Scientist: This site on the target, a cohesin domain-containing protein from a Marinimicrobia bacterium, combines an open strand edge with a greasy sheet bordered by charges. How does a minibinder satisfy all three?

The target is: MIKQIFRTHLLVRFAGTVMMIFTLSCADSDYPMDNWIDVPLQELEPPAVFFNPHEINVSVGDTFAVNLYVLQVDNVAGVHLRVQYLRESLQFLDMELGELFIDAFDTLFFWDSTEASYLDVYSFYLADESTYSSGTRSIATAYFRAKNSLDSELIYLRPATRMVTPDNQPITIKSYGIAKINVN

The starting binder is: MRYKIILQNGGEVIELEEPDDGLNKKNAEEIRELMEDIFDLFTQKKMDKEERESLMEYIKEYIKELQKEEQ

In silico complex, binder last:
Amino acid sequence: MIKQIFRTHLLVRFAGTVMMIFTLSCADSDYPMDNWIDVPLQELEPPAVFFNPHEINVSVGDTFAVNLYVLQVDNVAGVHLRVQYLRESLQFLDMELGELFIDAFDTLFFWDSTEASYLDVYSFYLADESTYSSGTRSIATAYFRAKNSLDSELIYLRPATRMVTPDNQPITIKSYGIAKINVN
Amino acid sequence: MRYKIILQNGGEVIELEEPDDGLNKKNAEEIRELMEDIFDLFTQKKMDKEERESLMEYIKEYIKELQKEEQ
Repeated sequence: MIKQIFRTHLLVRFAGTVMMIFTLSCADSDYPMDNWIDVPLQELEPPAVFFNPHEINVSVGDTFAVNLYVLQVDNVAGVHLRVQYLRESLQFLDMELGELFIDAFDTLFFWDSTEASYLDVYSFYLADESTYSSGTRSIATAYFRAKNSLDSELIYLRPATRMVTPDNQPITIKSYGIAKINVN
Repeated sequence: MRYKIILQNGGEVIELEEPDDGLNKKNAEEIRELMEDIFDLFTQKKMDKEERESLMEYIKEYIKELQKEEQ
């Protein structure tokens, strides 16, 4: 079973000799893109994932945005975020690419809302030669509409939510911020 | 229910967003498996330059093939 799943992707390794087009990002990512949101990252122990704003007050029918953020990470090359939301309260509308790898030229970004109760976000920096992303940066912006006067939360699902360095090291996420959505 | 994939390769940007139809869920599942495999490559070994470039080209062709099926 596992070998059959890998057959679809083994072409990546064999296709390594098929086409060689060199385009490299030479723009090193410099840290600090985090100064404008440092206040008030209360009680989050870095490295963390969180939402900004962390509390949102809206009325039924309103559209609002929430940024998905990393807090004070070092050398991140890949992230997978899984965000749970309450469909009875919120309608997911759209997602936009954030700034995690804004200075890079070799990146891959994927978001998926086709599953019933959560969103998946993947973001990768694939260049070999540049400094990977560090600091406090947005990964994506999610857009919702409030459907009902029913309070809810956005939550990162911990088994699936993870980050890695370019050197095969999982980044231990010490804190997971929640967004509170108050719908009146 | 939608998905979107964006590949940036040396200044070229290739993207695909599929609307909510029955085909897009199958495609989203396949793309998620690809993302998991990329994650596993990060945890197994750091890809060298040629492997990375081959991966980027594979993803580019994969997206183009999906774009053709959108017709």

Colleague: Its first strand pairs with that edge, and two helices cover the sheet. Every structure and effect on binding here is a model's plausible guess, with nothing measured. Mutated residues are the binder's, and their contact partners are the target's.

Scientist: Take L34Y with L41A. Leu34 has no stable contact, and Leu41 only grazes Asn168.

Colleague: The design comes out behind the start in the prediction. Neither replacement holds the target, and the binder shifts. Perhaps these leucines support its own fold.

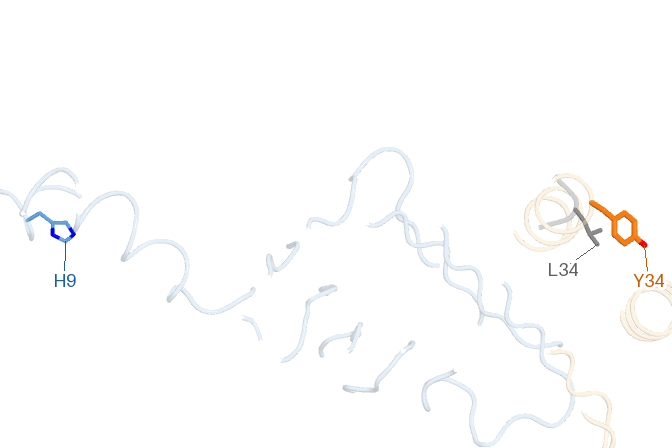
L34Y near target His9, with the old side chain gray, the new one orange and the target blue. Each close-up shows one of several predicted models, with close polar atoms joined by dashes; the text goes by what most predictions agree on, which may be fewer bonds.

Scientist: What about F42E, Q44Y and I59Q? Phe42 lies against Ala77, Phe124, Leu126 and Val164, Gln44's backbone hydrogen-bonds to Asn168, and Ile59 meets Leu108.

Colleague: Together they are predicted to be very harmful. Tyr44 reaches Leu126, but Glu42 loses the hydrophobic patch and Gln59 hardly meets Leu108. Polar groups probably cover these greasy surfaces poorly.

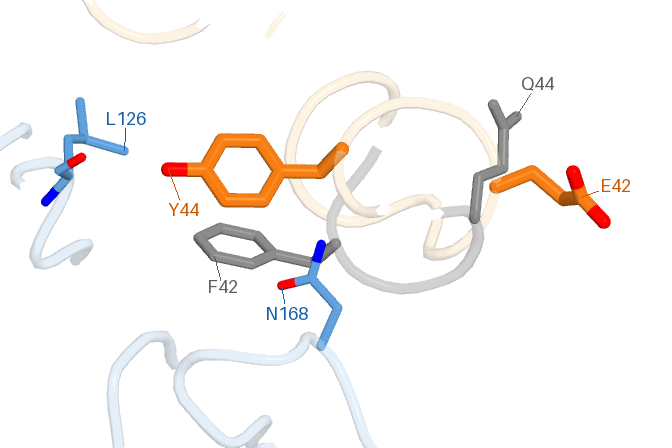
F42E and Q44Y with target Leu126 and Asn168.

Scientist: And E17V, M35Y and K45R? Glu17 sits near like-charged Asp94, Met35 in the first helix touches Leu108, Phe110, Tyr122 and Phe124, and Lys45 brushes Asn168.

Colleague: This falls far behind in the prediction. Val17 removes the repulsion, Arg45's backbone bonds to Asn168, and Tyr35 keeps methionine's partners. The binder shifts, possibly to fit the rigid ring.

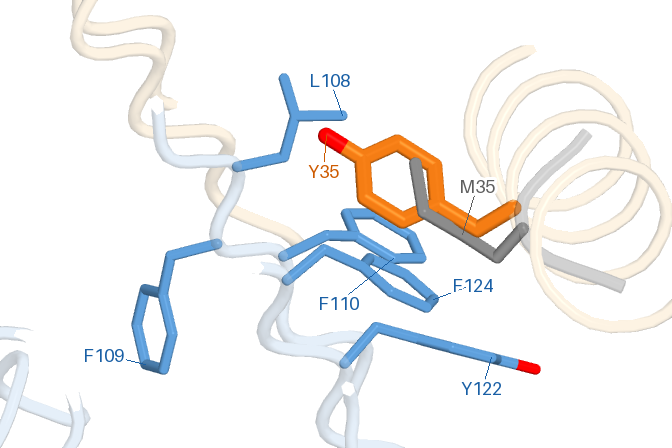
M35Y among target Leu108, Phe110, Tyr122 and Phe124.

Scientist: How about R32N, E36D and E53G? Arg32 touches Phe110 and Tyr122 and forms salt bridges with Asp112 and Glu115. Glu36 engages Tyr122 and Arg162, while Glu53 has no steady partner.

Colleague: They are predicted to be harmless, though not adopted. Asn32 hydrogen-bonds to Asp112 and Asp120, and Asp36 keeps the Arg162 salt bridge. Shorter polar groups apparently suffice.

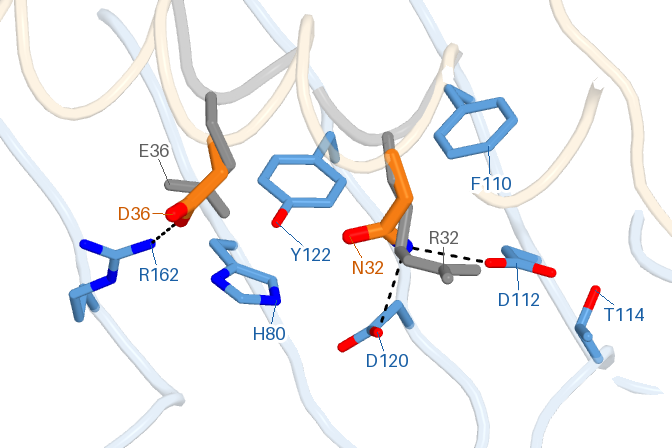
R32N and E36D with target Asp112, Asp120, Tyr122 and Arg162.

Scientist: And T43S with L55Y? Thr43's backbone bonds to Asn168, and Leu55 skims Leu126.

Colleague: The prediction is about level, so the start stays. Ser43 only brushes Asn168, and Tyr55 meets Ile2 as the binder shifts. Neither original contact seems essential.

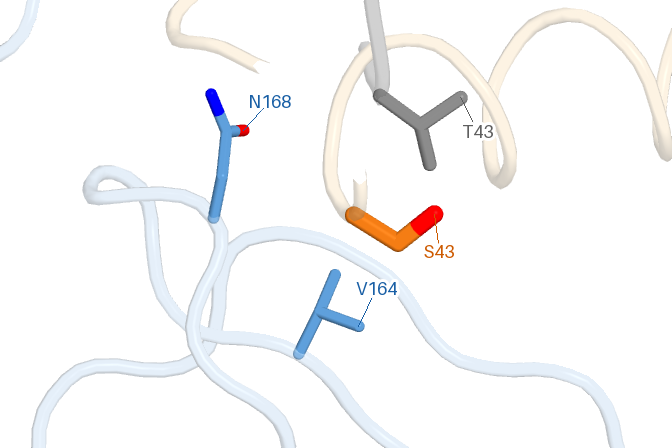
T43S beside target Val164 and Asn168.

Scientist: What of D48S and E57F, in a loop and the second helix? Neither original residue steadily touches the target.

Colleague: The pair is predicted to be helpful, and this becomes the running best. Neither replacement makes steady contact, though binder Lys46 gains a backbone bond to Asn168. Shedding negative charge might suit this acidic site, but the contacts leave the gain largely unexplained.

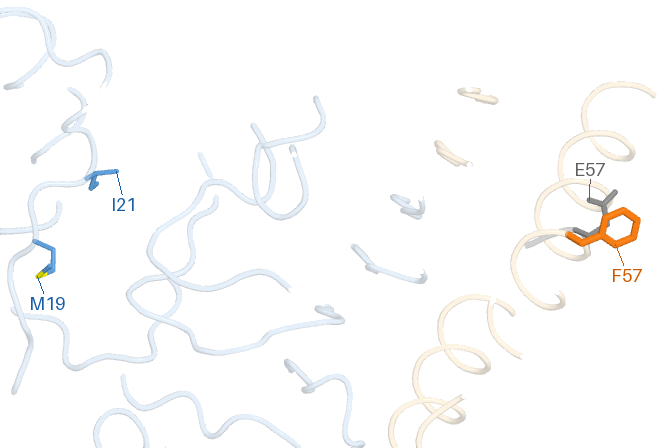
E57F with target Met19 and Ile21.

Scientist: On that background, I38S and R52H? Ile38 touches Phe124. Arg52 lies along Leu126, Ala127 and Asp128, hydrogen-bonding to that loop's backbone.

Colleague: The prediction puts it far behind the running best. Ser38 still meets Phe124, but His52 retains only Leu126. Histidine probably lacks the reach, and serine offers less greasy surface.

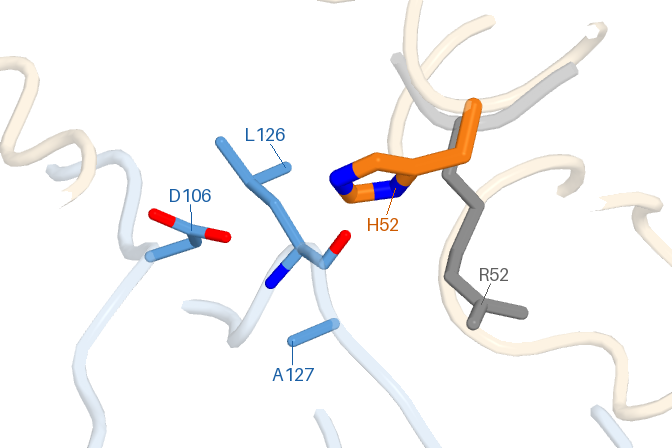
R52H with target Asp106, Leu126 and Ala127.

Scientist: Consider M35L, K45V and L55R. Met35 spans the sheet's hydrophobic center, Lys45's backbone bonds to Asn168, and Leu55 skims Leu126.

Colleague: That combination is predicted to be very harmful. Leu35 loses Tyr122 and Phe124, and the other two have no lasting contact. Binder Phe42 also loses Ala77 and Val164, suggesting that packing loosens along the helix.

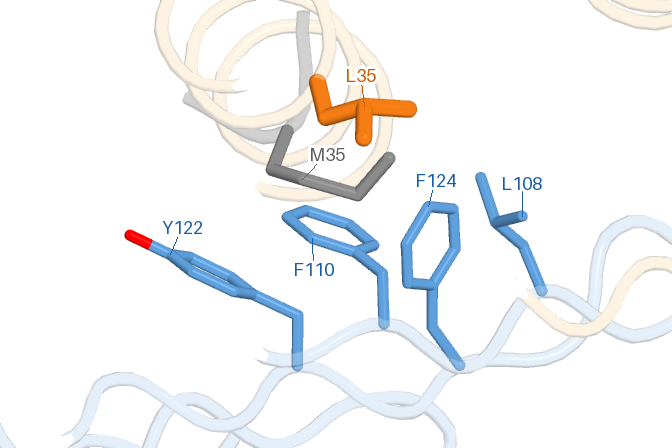
M35L with target Leu108, Phe110, Tyr122 and Phe124.

Scientist: And K4R with K45R? Lys4 pairs with Trp111's backbone and rests against it, while Lys45 bonds to Asn168.

Colleague: These are predicted to be harmless, and the running best stands. Arg4 keeps Trp111 and adds bonds to Asp94 and Met95's backbone, while Arg45 only grazes Asn168. Exposed polar bonds may gain little over bonds to water.

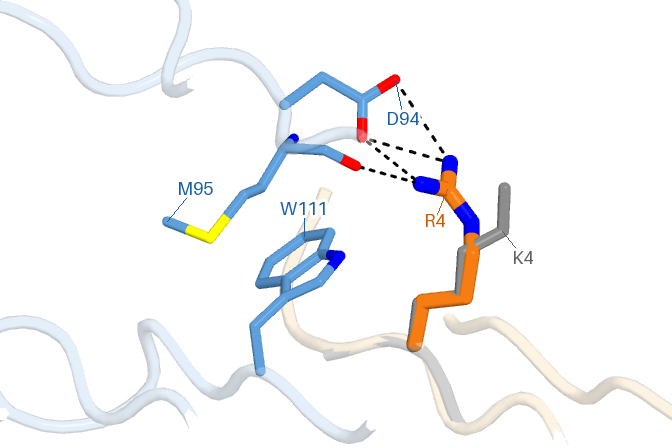
K4R with target Asp94, Met95 and Trp111.

Scientist: What about Y3I and M56Y? Tyr3 on the first strand touches Phe110 and Asp112, and Met56 on the second helix touches Asp106 and Leu126.

Colleague: It comes out far behind in the prediction. Ile3 keeps both partners, Tyr56 keeps only Leu126, and the binder moves. Either the smaller residue or the stiffer one could spoil the fit.

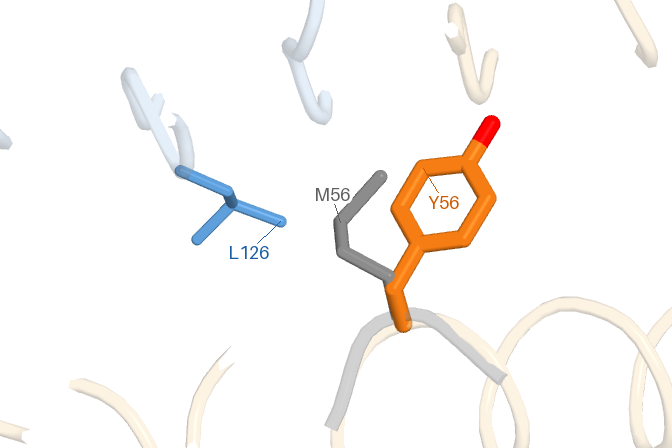
M56Y beside target Leu126.

Scientist: Then Y3W, G10R and M35F? Tyr3 and Met35 share Phe110, and Gly10's backbone bonds to Phe105 and Asp106.

Colleague: They are predicted to be harmful. All three keep their partners, but the binder shifts and its Ile5 leaves Leu108. Larger rings may crowd each other around Phe110.

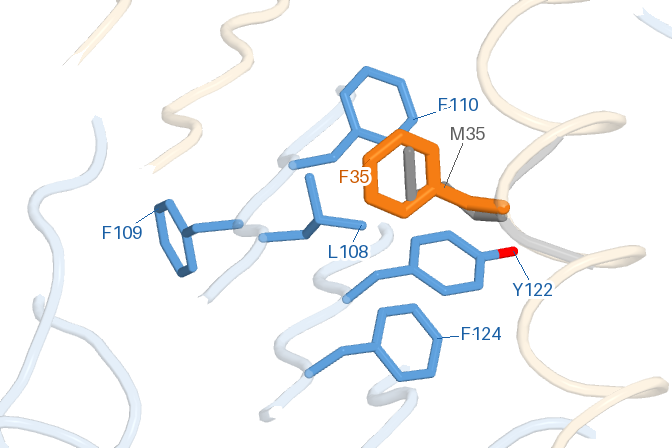
M35F among target Leu108, Phe110, Tyr122 and Phe124.

Scientist: Suppose M35F comes with L55E, changing the central methionine and the leucine that skims Leu126?

Colleague: That lands far behind in the prediction. Phe35 loses Tyr122 and Phe124, while Glu55 bonds to His9 and Arg13, outside the main site. The shifted binder seems to sacrifice central packing.

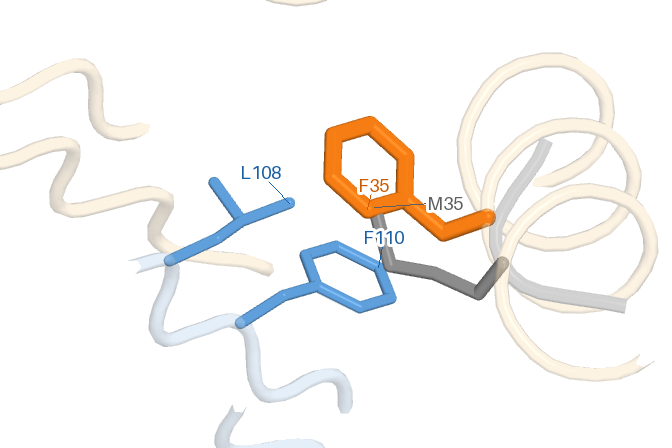
M35F with target Leu108 and Phe110.

Scientist: And L7F, E36R and R52E? Leu7 touches Leu108, Glu36 engages Tyr122 and Arg162, and Arg52 holds the Leu126 loop.

Colleague: The set is predicted to be very harmful. Phe7 keeps Leu108, but Arg36 loses the salt bridge and Glu52 scarcely reaches Leu126. Both charge reversals plausibly invite repulsion, from target Arg162 and Asp128 respectively.

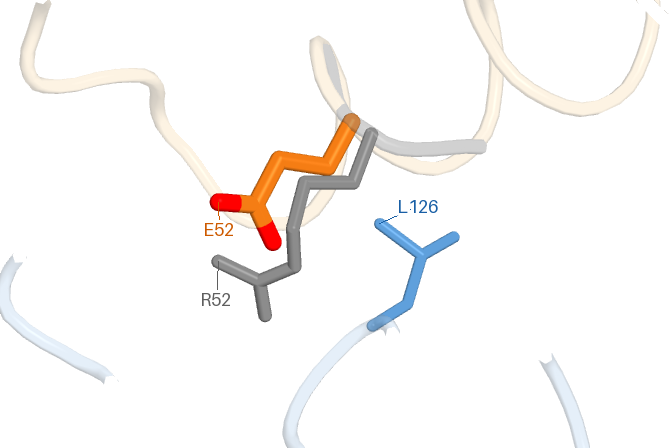
R52E near target Leu126.

Scientist: How about R2K and Q8T? Arg2 contacts Leu93, Asp94, Trp111 and Ser113, and Gln8 contacts Ala104, Phe105 and Thr107.

Colleague: The prediction is roughly even, leaving the running best unchanged. Lys2 keeps those partners, and Thr8 trades a hydrogen bond with Ala104 for one with Thr107. Backbone pairing survives, which probably matters most here.

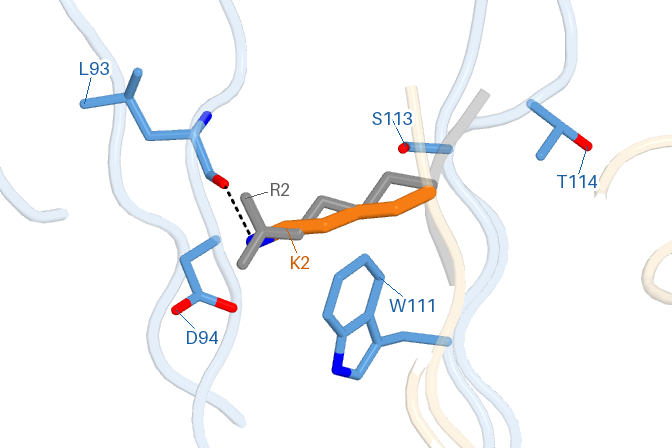
R2K with target Leu93, Asp94, Trp111 and Ser113.

Scientist: What happens with A28Q, I31T and R52A? Ala28 grazes Phe110, Asp112 and Thr114, Ile31 rests on Phe110, and Arg52 holds its loop.

Colleague: The design trails far behind in the prediction. The model cannot place it reliably, so new contacts are unknown. Alanine cannot supply arginine's side-chain hydrogen bonds, though the other mutations may contribute.

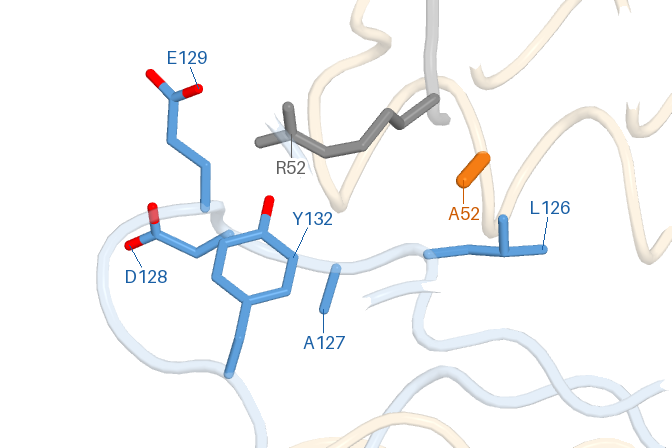
R52A laid onto the earlier pose, near target Leu126, Ala127 and Asp128.

Scientist: And G10K, D37E and T43E? Gly10's backbone bonds to Phe105 and Asp106, Asp37 has no steady partner, and Thr43 brushes Val164 and Asn168.

Colleague: This comes out ahead in the prediction and becomes the running best. The replacements make the same contacts, while binder Gly11 gains a backbone bond to Phe105. Improved pairing or lysine's charge near target Asp106 might help, but no mutation is isolated.

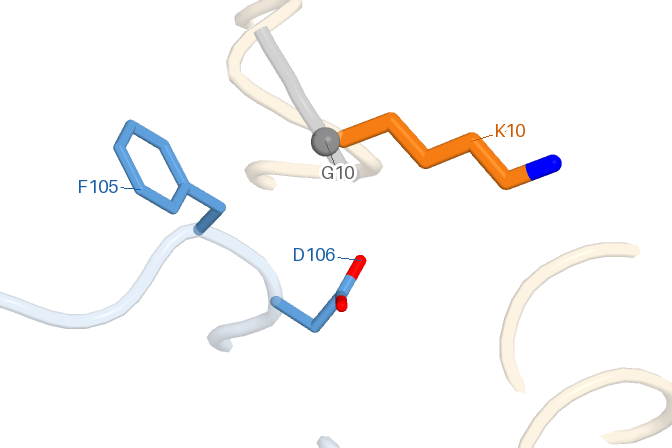
G10K with target Phe105 and Asp106.

Scientist: From there, R2K with E36Q? Arg2 now forms salt bridges with Asp112 and Glu115, and Glu36 still engages Tyr122 and Arg162.

Colleague: The pair is predicted to be harmful. Lys2 turns to Asp94, and Gln36 hydrogen-bonds to Tyr122 without the Arg162 salt bridge. Since R2K is tolerated alongside Q8T, the missing acid is the likelier cause, although the background differs.

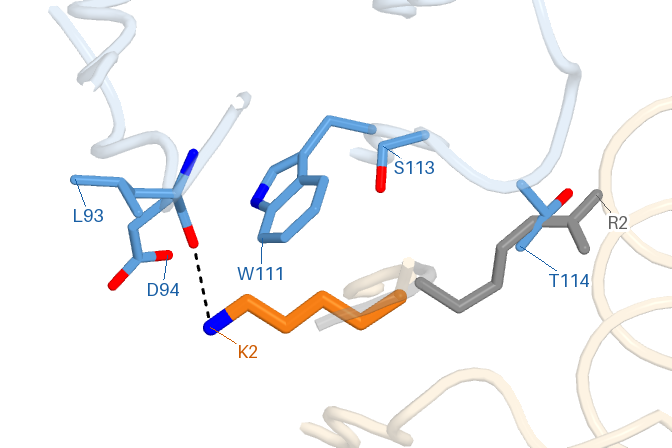
R2K with target Leu93, Asp94, Trp111 and Ser113.

Scientist: What about M1F and F42Y? Met1 contacts Trp111 and Ser113, and Phe42 covers Ala77, Phe124, Leu126 and Val164.

Colleague: It comes out behind in the prediction. Phe1 exchanges both partners for Thr114. Tyr42 keeps the patch, adding Pro166 and a hydrogen bond to Tyr125's backbone. Burying that hydroxyl may cost more than it returns, or Phe1 may be responsible.

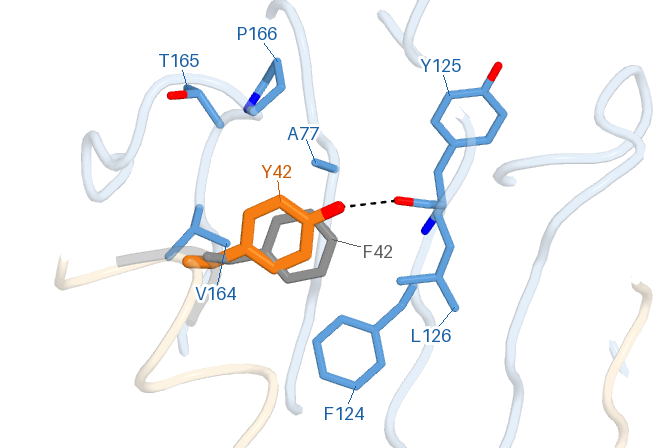
F42Y with target Ala77, Phe124, Tyr125, Leu126 and Val164.

Scientist: Which design is best overall?

Colleague: The one carrying G10K, D37E, T43E, D48S and E57F, which leads the start and has a confidently predicted interface: MRYKIILQNKGEVIELEEPDDGLNKKNAEEIRELMEEIFDLFEQKKMSKEERESLMFYIKEYIKELQKEEQ

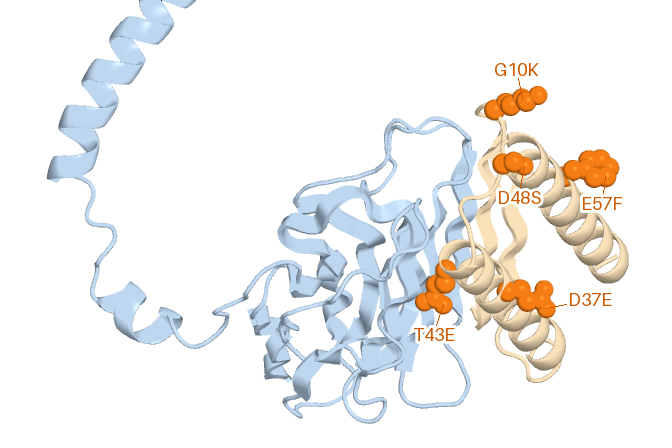
The final complex, with the target pale blue, the binder pale orange and changed side chains as orange spheres.

Scientist: So what does this target want?

Colleague: The predictions favor a strand paired along target Phe105 to Ser113, with some freedom in side chains at binder positions 2, 4 and 8. Over the sheet they favor hydrophobic binder residues: flexible Met35, aromatic Phe39 and Phe42, and Ile31, Ile38, Met56 and Ile59. At the border, they favor an acid at binder position 36 facing target Arg162, and long Arg52 reaching the target's Leu126 loop.

They disfavor rings or leucine at 35, polar replacements in the greasy center, and shortening Arg52 or reversing its charge. Mutations come in groups, so each preference is an inference. The predicted gains come from peripheral changes that leave the central residues in place.